Variants of an antibody Fv against the nonstructural protein of Dulem virus 197

The target is the nonstructural protein of Dulem virus 197, and the sequence shown may be only one domain of it.

Target: MTIFAIYDLKAKKFVSYYVVDNTADFIRSIVSLVNSGKEENNLVKYSDEFELYKIGVIDSIDGSISALHELVGLLSDFRGAVAHV

Starting binder, an antibody Fv with VH and VL chains: VH: QVQLQQSGAELVRPGTSVKMSCKAAGYSLTGYEIGWIKQRPGHGLEWIGDIDIRSGKTNYNEKFKVKATLTADTSSVTAYMQLSSLTSEDSAIYYCTRSLAIGFAYWGQGTLVTVSA VL: DIVMTQSPSSLAMSVGQKVTLSCKSSQSVYSPQEQINYLAWYQQKPGQSPKMLVYFANFQNSGVPDRFIGSGSGTDFTLTISSVQAEDLADYFCQQNLNGRSTFGAGTKLELK

The predicted pose of the binder on its target:
């Protein structure tokens, strides 16, 4: 399992955490959110002020957690159509 | 929007060193990685390495580990690359990029380095 | 190092034709844990910096025309331009960044007839 977090560039702190089985499905959900037009959500309204990080991996066998600090991109980087497979 | 502004073209002699800069502008983007890419005509694109501006942590392509030295200044949000012991094979355009898990989404305009006797 | 092989090296096409560019990696660039292919496609027009068209093999980058479609998995990847336009004259590069150690293909030069 992979642990993702959203970093708020203005507040200079992490504000949301997600534990996901399928990163591709999670990225699709981020793309859908950012392109939703739901401007009441600050992640949509201010998408260029938030970063998506991969911050850890959970071993599915023994439950151990390995730390990471990998920038995936700005939320605004996910504006665009997902190409058909 | 993120913008990367690179230092101007360099005309230098063989055996010398050159240092170029890449300044990030836009939102507060402290703590992200800057990648460096070499492009020569007929040789395509070569990744040199990355530097995290906040921590100074580097990741080098082994091919360039001796040739290139990556440094950063966190306060000015500027990455630097120094090339040492220059030869004609070092004549190229050098790009800085924002290095992300999705790839190199943002590119500077490039710095032309010409090594000439 | 993961070697990226692009084909063809150059291609001449008429406006409106469908273009298919190939990129093959010497090792899989697929992460089974993440279910992600770490492959991007770039366009470089003469005298310009590269621009990212596609990331994670099949995700279209922001601001990229719909005609640019990335596909493939593992070691075999394709960039399709469904109807080539005059402004698509450029070099096209694939790139892998599995484990943060990027390598590029040699590129495909797209020319107009």
């Amino acid at each position: 399992m992979t642990i993702f977090a959203i970093y708020d560039l203005k507040a200079k702190k992490f504000v949301s955490y997600y534990v996901v089985d399928n990163t591709a499905d999670f990225i699709r959900s981020i793309v859908s959110l950012v392109n939703s037009g739901k401007e009441e959500n600050n992640l949509v309204k201010y998408s260029d002020e938030f970063e998506l990080y991969k911050i850890g991996v959970i071993d599915s066998i023994d439950g151990s957690i390995s730390a990471l600090h990998e920038l995936v991109g700005l939320l605004s980087d996910f504006r665009g159509a997902v190409a058909h497979v | 929007q993120v913008q990367l502004q690179q230092s101007g073209a360099e005309l230098v002699r063989p055996g010398t060193s050159v240092k170029m800069s890449c300044k990030a502008a836009g939102y507060s983007l402290t703590g992200y990685e800057i990648g460096w890419i070499k492009q020569r005509p007929g040789h395509g694109l070569e990744w040199i390495g990355d530097i995290d501006i906040r921590s100074g942590k580097t990741n080098y392509n082994e091919k360039f580990k001796v040739k290139a030295t990556l440094t950063a200044d966190t306060s000015s949000v500027t990455a630097y690359m120094q090339l040492s012991s220059l030869t004609s094979e070092d004549s190229a355009i050098y790009y800085c990029t924002r290095s992300l898990a999705i790839g190199f989404a943002y590119w500077g305009q490039g710095t032309l380095v010409t090594v000439s006797a | 190092d993961i070697v990226m092989t692009q084909s063809p090296s150059s291609l001449a096409m008429s406006v409106g034709q469908k273009v298919t560019l190939s990129c093959k990696s010497s090792q899989s660039v697929y992460s089974p844990q993440e279910q992600i292919n770490y492959l991007a496609w770039y366009q470089q027009k003469p005298g310009q910096s590269p621009k990212m068209l596609v990331y994670f093999a099949n995700f279209q980058n922001s601001g990229v025309p719909d005609r640019f479609i990335g596909s493939g998995s593992g070691t075999d990847f394709t960039l399709t331009i469904s109807s080539v336009q005059a402004e698509d004259l450029a070099d096209y590069f694939c790139q892998q960044n599995l484990n943060g150690r990027s390598t590029f293909g040699a590129g495909t030069k797209l020319e107009l007839k």

Every structure and every outcome below is computed, a model's estimate of how well the chains fit together and not a laboratory measurement; residues are numbered sequentially along each chain.

The first variant carries two mutations, L100I in CDR-H3 of VH and E34N in CDR-L1 of VL. In the starting design, VH L100 packs against L71 and G73 of the target. VL E34 forms a salt bridge with the target's K54, packs against T23, and shares backbone-to-backbone hydrogen bonds with T23 and A24. All told, the L100I and E34N variant is predicted to bind the target much more weakly. The model no longer places either new residue reliably, so no new contacts can be read. Asparagine has no charge to pair with the target's K54, which may contribute, but the two mutations are not separated. The starting design is kept.

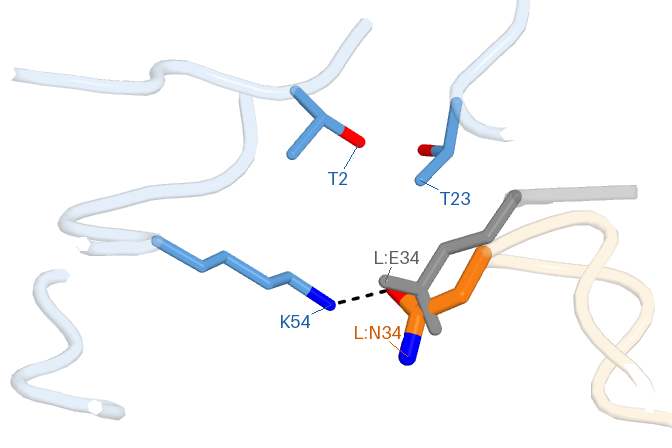
VL E34N near T2, T23 and K54 of the target, with the old side chain in gray, the new one in orange and the target's residues in blue. Throughout, dashed lines are the polar contacts of just the one model drawn; the discussion ignores those that don't recur across predictions.

The next variant has one mutation, I36V, in CDR-L1 of VL. I36 packs against the target's T23 and A24. As for I36V, the binder ends up binding much better, by prediction. V36 itself only grazes A24, and VL E34 loses some of its contact with T23 and A24. On the VH side, S28 gains a hydrogen bond to the target's E51, and T30 gains hydrogen bonds to Y53. The smaller valine may let the binder settle where these polar contacts can form. I36V is carried forward.

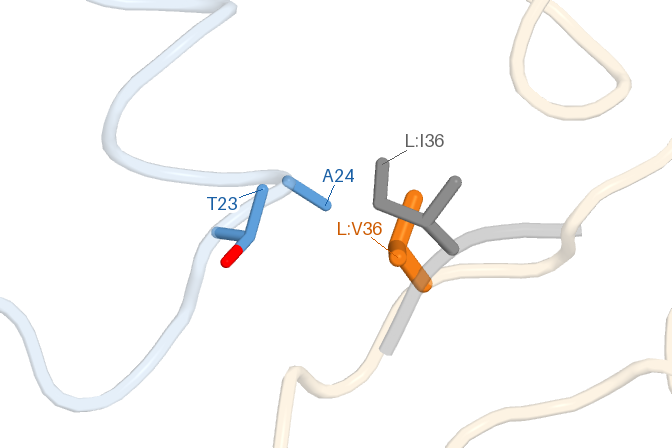
VL I36V beside T23 and A24 of the target.

Q60L changes CDR-L2 of VL. In the best design so far, Q60 packs against the target's G80 and A81 and shares a backbone-to-backbone hydrogen bond with A81. For the Q60L variant, the predicted strength of binding shrinks. L60 moves its packing and backbone hydrogen bond to V82, while VL S62 loses a hydrogen bond to the backbone of S76 and its packing on D77. Those lost S62 contacts are a plausible cause, although VL F59 gains packing on A83. Q60 stays.

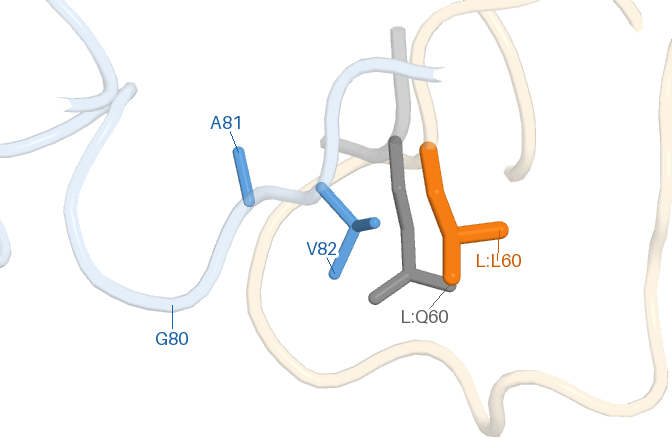
VL Q60L near G80, A81 and V82 of the target.

Another variant pairs I102R in CDR-H3 of VH with N58Q in CDR-L2 of VL. VH I102 packs against the target's V72, and VL N58 hydrogen-bonds to A83 through both its backbone and its side chain. All told, the I102R and N58Q variant is predicted to bind the target more strongly. R102 forms a salt bridge with the target's D77 and a hydrogen bond to the backbone of V72, whereas Q58 merely brushes R28 and V85. The new pairing of opposite charges probably helps, but the mutations arrive together and the gain cannot be assigned to one. Both are carried forward.

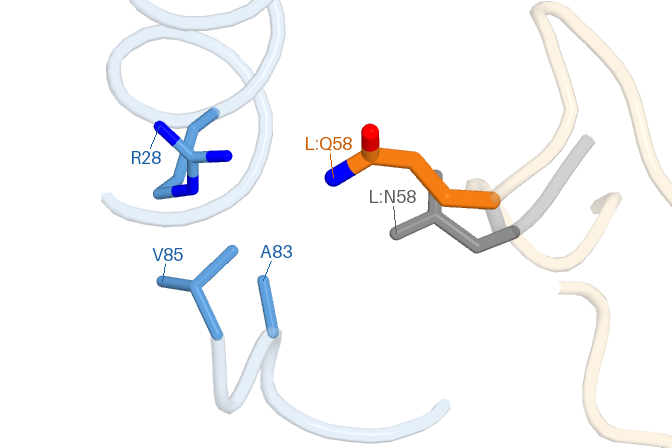
VL N58Q near R28, A83 and V85 of the target.

R102I in VH returns that position to isoleucine, alongside Y55F in the VL framework. R102 holds the salt bridge with the target's D77 and the hydrogen bond to the backbone of V72; Y55 packs against F78. As for R102I with Y55F, the binder ends up binding worse in the model's estimate. I102 has only slight contact with V72, while F55 still packs against F78. The lost charge pairing is the likelier reason, though the variant does not isolate it. R102 and Y55 stay.

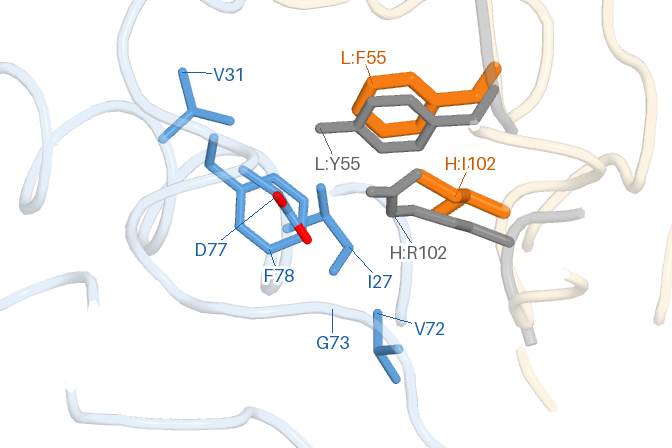
VL Y55F and VH R102I, with I27, V31, V72, G73, D77 and F78 of the target.

L29I lies in CDR-H1 of VH, where L29 has no lasting contact with the target. For the L29I variant, the predicted strength of binding persists. I29 makes no lasting contact either, and the one recorded change is the loss of a hydrogen bond from VL Q33 to the backbone of the target's I58. Two nonpolar side chains of similar size, both away from the target, would be expected to behave alike. The best design so far is unchanged.

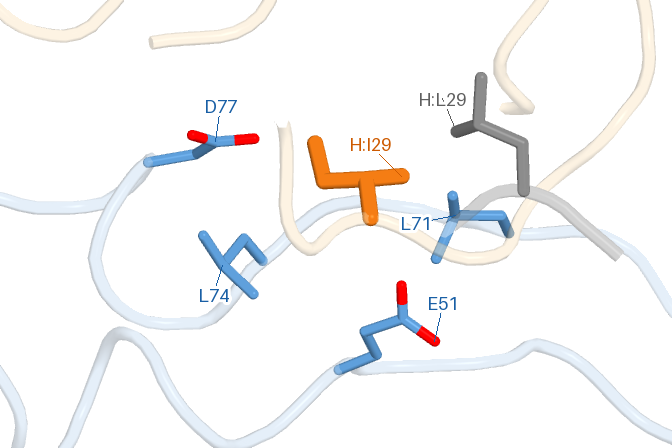
VH L29I, with the old binder laid onto the new pose, and E51, L71, L74 and D77 of the target.

R98N is in CDR-H3 of VH. In the best design so far, R98 does little more than graze the target's L71. All told, the R98N variant is predicted to bind the target about as strongly as before. N98 has no lasting contact, and VL Q33 again loses its hydrogen bond to the backbone of I58. With so little contact at stake, removing the positive charge appears to cost little. R98 stays.

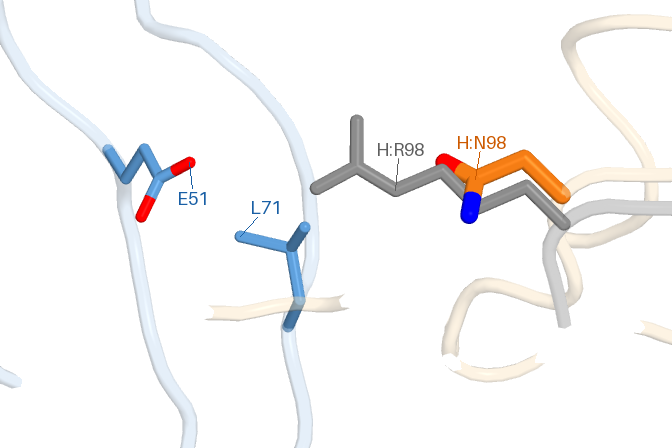
VH R98N near E51 and L71 of the target.

The following variant combines two VH mutations, G31N in CDR-H1 and R102Y in CDR-H3. G31 lightly touches the target's H69, and R102 again supplies the salt bridge with D77 and the hydrogen bond to the backbone of V72. As for G31N with R102Y, the binder is predicted to end up binding much worse. Neither new residue is placed reliably, so its contacts remain unknown. Tyrosine cannot supply arginine's positive charge opposite D77, a possible reason, but G31N may also matter. Neither mutation is kept.

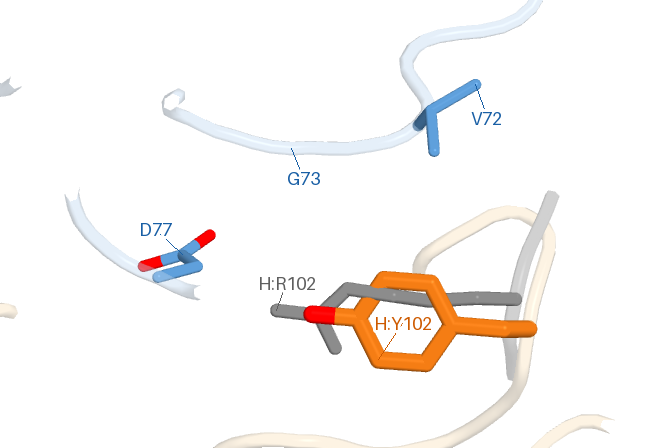
VH R102Y near V72, G73 and D77 of the target.

G31Q in CDR-H1 and L100V in CDR-H3 both fall in VH. G31 grazes the target's H69, and L100 packs against L71. For the G31Q and L100V variant, the predicted strength of binding persists. Q31 packs against H69 and hydrogen-bonds to its side chain and backbone, while V100 loses L71 and just reaches V72. VL Q33 also loses its contacts with V57 and I58. The new polar contacts may offset the packing lost with the smaller valine. The best design so far is unchanged.

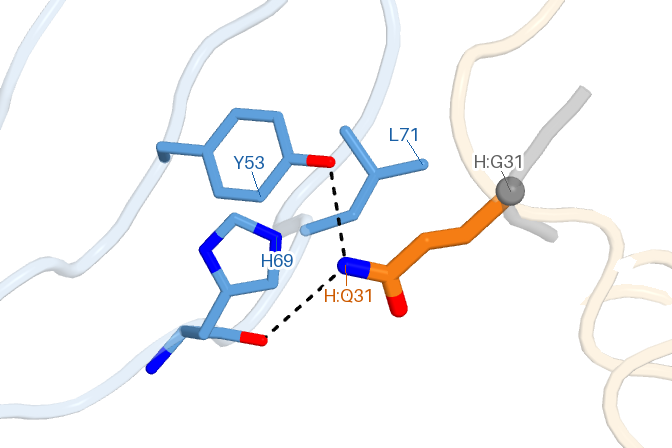
VH G31Q, with the old binder laid onto the new pose, and Y53, H69 and L71 of the target.

N61D is in CDR-L2 of VL, where N61 has marginal contact with the target's D77. All told, the N61D variant is predicted to bind the target no differently. D61 has the same marginal contact, and VL Q33 loses its hydrogen bond to the backbone of I58. Two negative charges would normally repel, but the contact may be too slight for that to count. N61 stays.

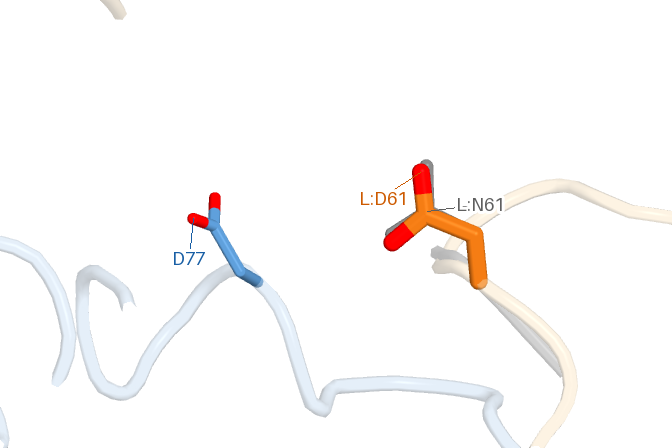
VL N61D near D77 of the target.

Q35I changes CDR-L1 of VL. Q35 packs against the target's N22, hydrogen-bonds through its side chain to N22 and to the backbone of D21, and shares a backbone-to-backbone hydrogen bond with A24. As for Q35I, the binder ends up binding worse, by prediction. I35 keeps the packing and the A24 backbone bond but loses both side-chain hydrogen bonds. That is the likely reason, since isoleucine's side chain is nonpolar. Q35 stays.

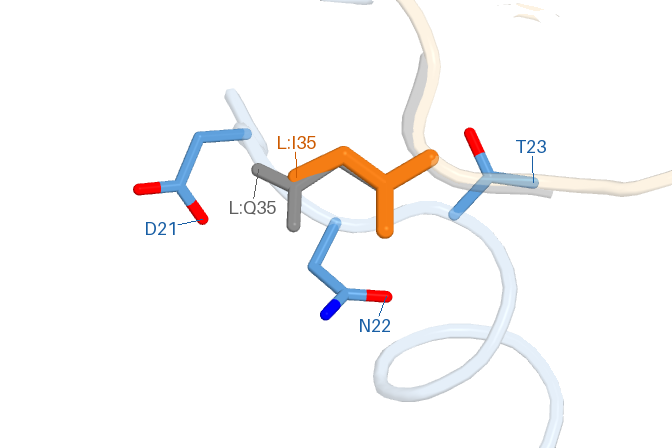
VL Q35I near D21, N22 and T23 of the target.

Q35T is tried next, together with S62K in CDR-L2 of VL. Q35 has the contacts just described; S62 packs against the target's D77 and hydrogen-bonds to the backbone of R79. For the Q35T and S62K variant, the predicted strength of binding shrinks sharply. T35 hydrogen-bonds to the backbone of D21 and T23 and packs against N22, but loses the hydrogen bonds with N22 and A24. K62 still packs against D77 but loses the bond to R79. The lost polar contacts may explain the drop, though neither mutation can be blamed alone. Both original residues stay.

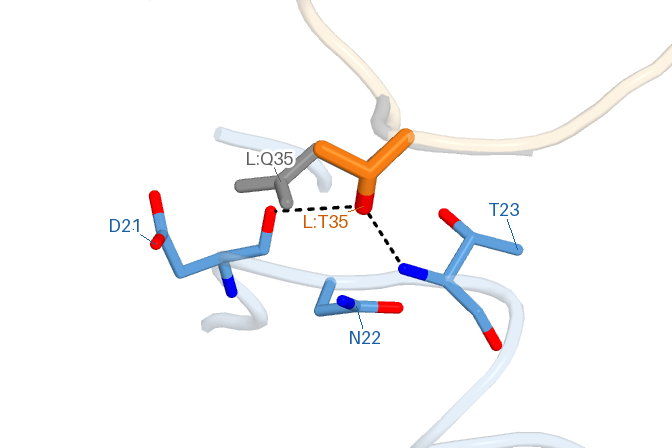
VL Q35T near D21, N22 and T23 of the target.

L100F in CDR-H3 of VH is combined with Y38W in CDR-L1 of VL. L100 packs against the target's L71, and Y38 hydrogen-bonds to K54. All told, the L100F and Y38W variant is predicted to bind the target much more weakly. The binder shifts: F100 packs against D77 and F78, W38 has no lasting contact, and VH R102 comes near the target's K54, which has the same charge. The larger phenylalanine may disturb the loop, but the loss of Y38 could matter equally. Neither mutation is kept.

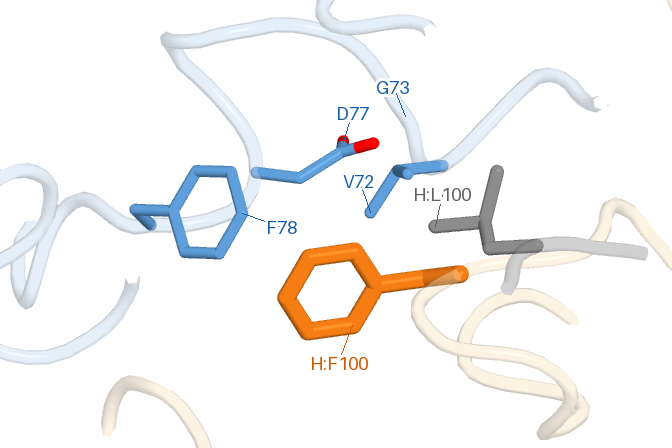
VH L100F, with the old binder laid onto the new pose, and V72, G73, D77 and F78 of the target.

Three mutations come together next: S28T in CDR-H1 and R98F in CDR-H3 of VH, and Q60L in CDR-L2 of VL. S28 has no lasting contact; R98 and Q60 only graze the target's L71 and A81. As for S28T, R98F and Q60L together, the binder is predicted to end up binding better. T28 grazes L9, F98 and L60 touch nothing lastingly, and VL S62 gains a backbone-to-backbone hydrogen bond with D77. The contacts do not clearly explain the gain, and no single mutation can be credited. All three are carried forward.

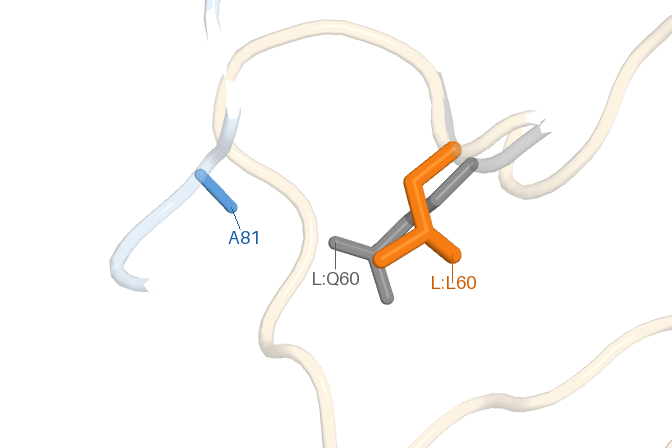
VL Q60L near A81 of the target.

Two further VH mutations are R54K in CDR-H2 and Y106E in CDR-H3. R54 hydrogen-bonds to the target's H69; Y106 packs against D77 and hydrogen-bonds to it. For the R54K and Y106E variant, the predicted strength of binding shrinks. Neither K54 nor E106 of VH has a lasting contact with the target, and VL S62 loses its backbone bond to D77. Glutamate's negative charge is a poor match for D77, a likely contributor, but the effect of R54K is not separated. R54 and Y106 stay.

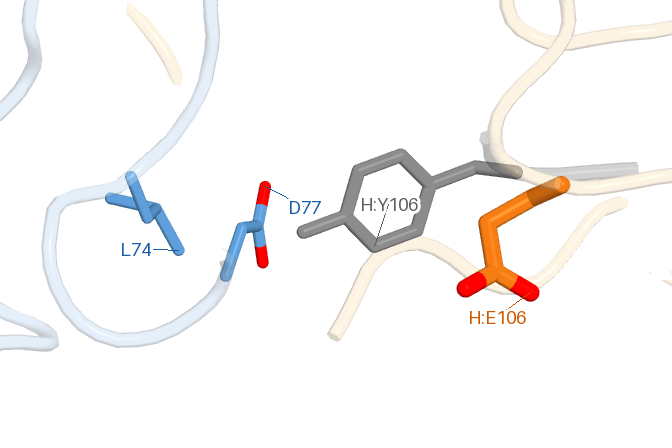
VH Y106E near L74 and D77 of the target.

A101S in CDR-H3 of VH is joined by Q58N and N61D in CDR-L2 of VL. A101 packs against the target's V72 and shares a backbone-to-backbone hydrogen bond with L71; Q58 and N61 graze R28 and D77. All told, the A101S, Q58N and N61D variant is predicted to bind the target much more weakly. S101 keeps the L71 bond but loses the packing on V72, N58 just touches H84, and VL Q35 and S62 lose backbone bonds to A24 and D77. Serine's added polarity may suit V72 poorly, but the mutations are not separated. None is kept.

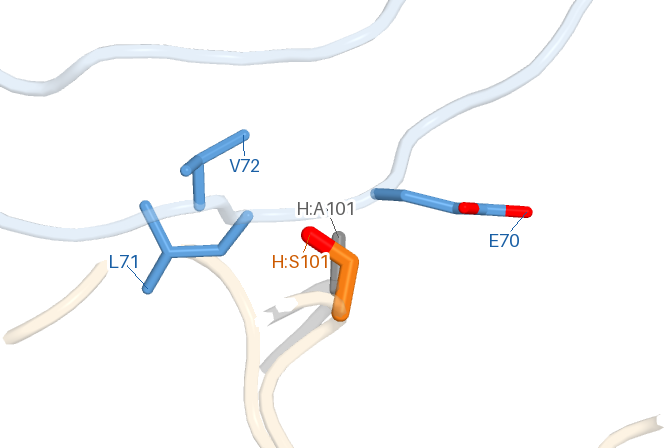
VH A101S near E70, L71 and V72 of the target.

The overall best is therefore the variant that added S28T, R98F and Q60L. It carries S28T, R98F and I102R in VH and I36V, N58Q and Q60L in VL, and is predicted to bind much better than the starting design.

Final binder: VH: QVQLQQSGAELVRPGTSVKMSCKAAGYTLTGYEIGWIKQRPGHGLEWIGDIDIRSGKTNYNEKFKVKATLTADTSSVTAYMQLSSLTSEDSAIYYCTFSLARGFAYWGQGTLVTVSA VL: DIVMTQSPSSLAMSVGQKVTLSCKSSQSVYSPQEQVNYLAWYQQKPGQSPKMLVYFAQFLNSGVPDRFIGSGSGTDFTLTISSVQAEDLADYFCQQNLNGRSTFGAGTKLELK

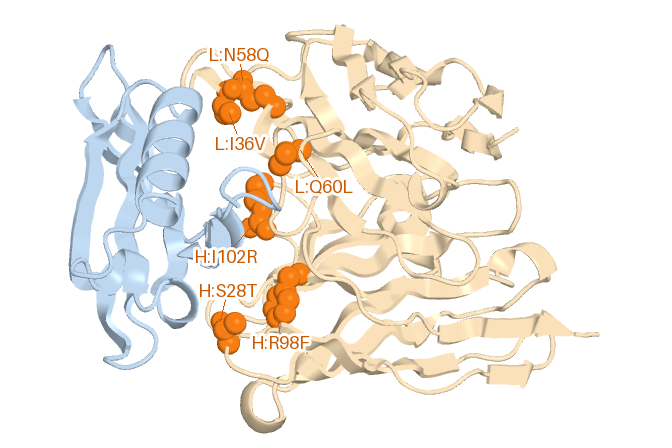
The whole final complex, with the target in pale blue, the binder in pale orange and the side chains that differ from the start as orange spheres.

For this target, the predictions favor a CDR-H3 that combines nonpolar packing with charge pairing. VH L100 and A101 meet L71 and V72 of the target, where modest nonpolar side chains seem to suit; valine at 100 holds its own alongside G31Q, while isoleucine and phenylalanine appear only in weaker pairs. At VH 102, a positive charge facing D77 is favored over isoleucine or tyrosine, though each comparison includes a second mutation. VH Y106 also serves D77, and a negative charge there looks unwise.

In CDR-L1, the evidence is clearest at two VL positions changed alone: a polar, hydrogen-bonding glutamine at 35, facing D21 and N22, and a small valine at 36, beside T23 and A24. VL E34 and Y38 both engage the target's K54, so an acidic and a hydrogen-bonding side chain are reasonable to keep there, with less certainty. VL Y55, F56 and F59 offer aromatic packing to F78 and the helix around I27, but only Y55 is tested, and not alone.

Positions with little contact, such as VH 29 and 98 and VL 61, tolerate change. VL 60 depends on context: leucine is unfavorable alone in an earlier design, yet is part of the final one. What the predictions advise against is giving up polar contacts at VL 35, or placing negative charge where the binder leans directly on D77.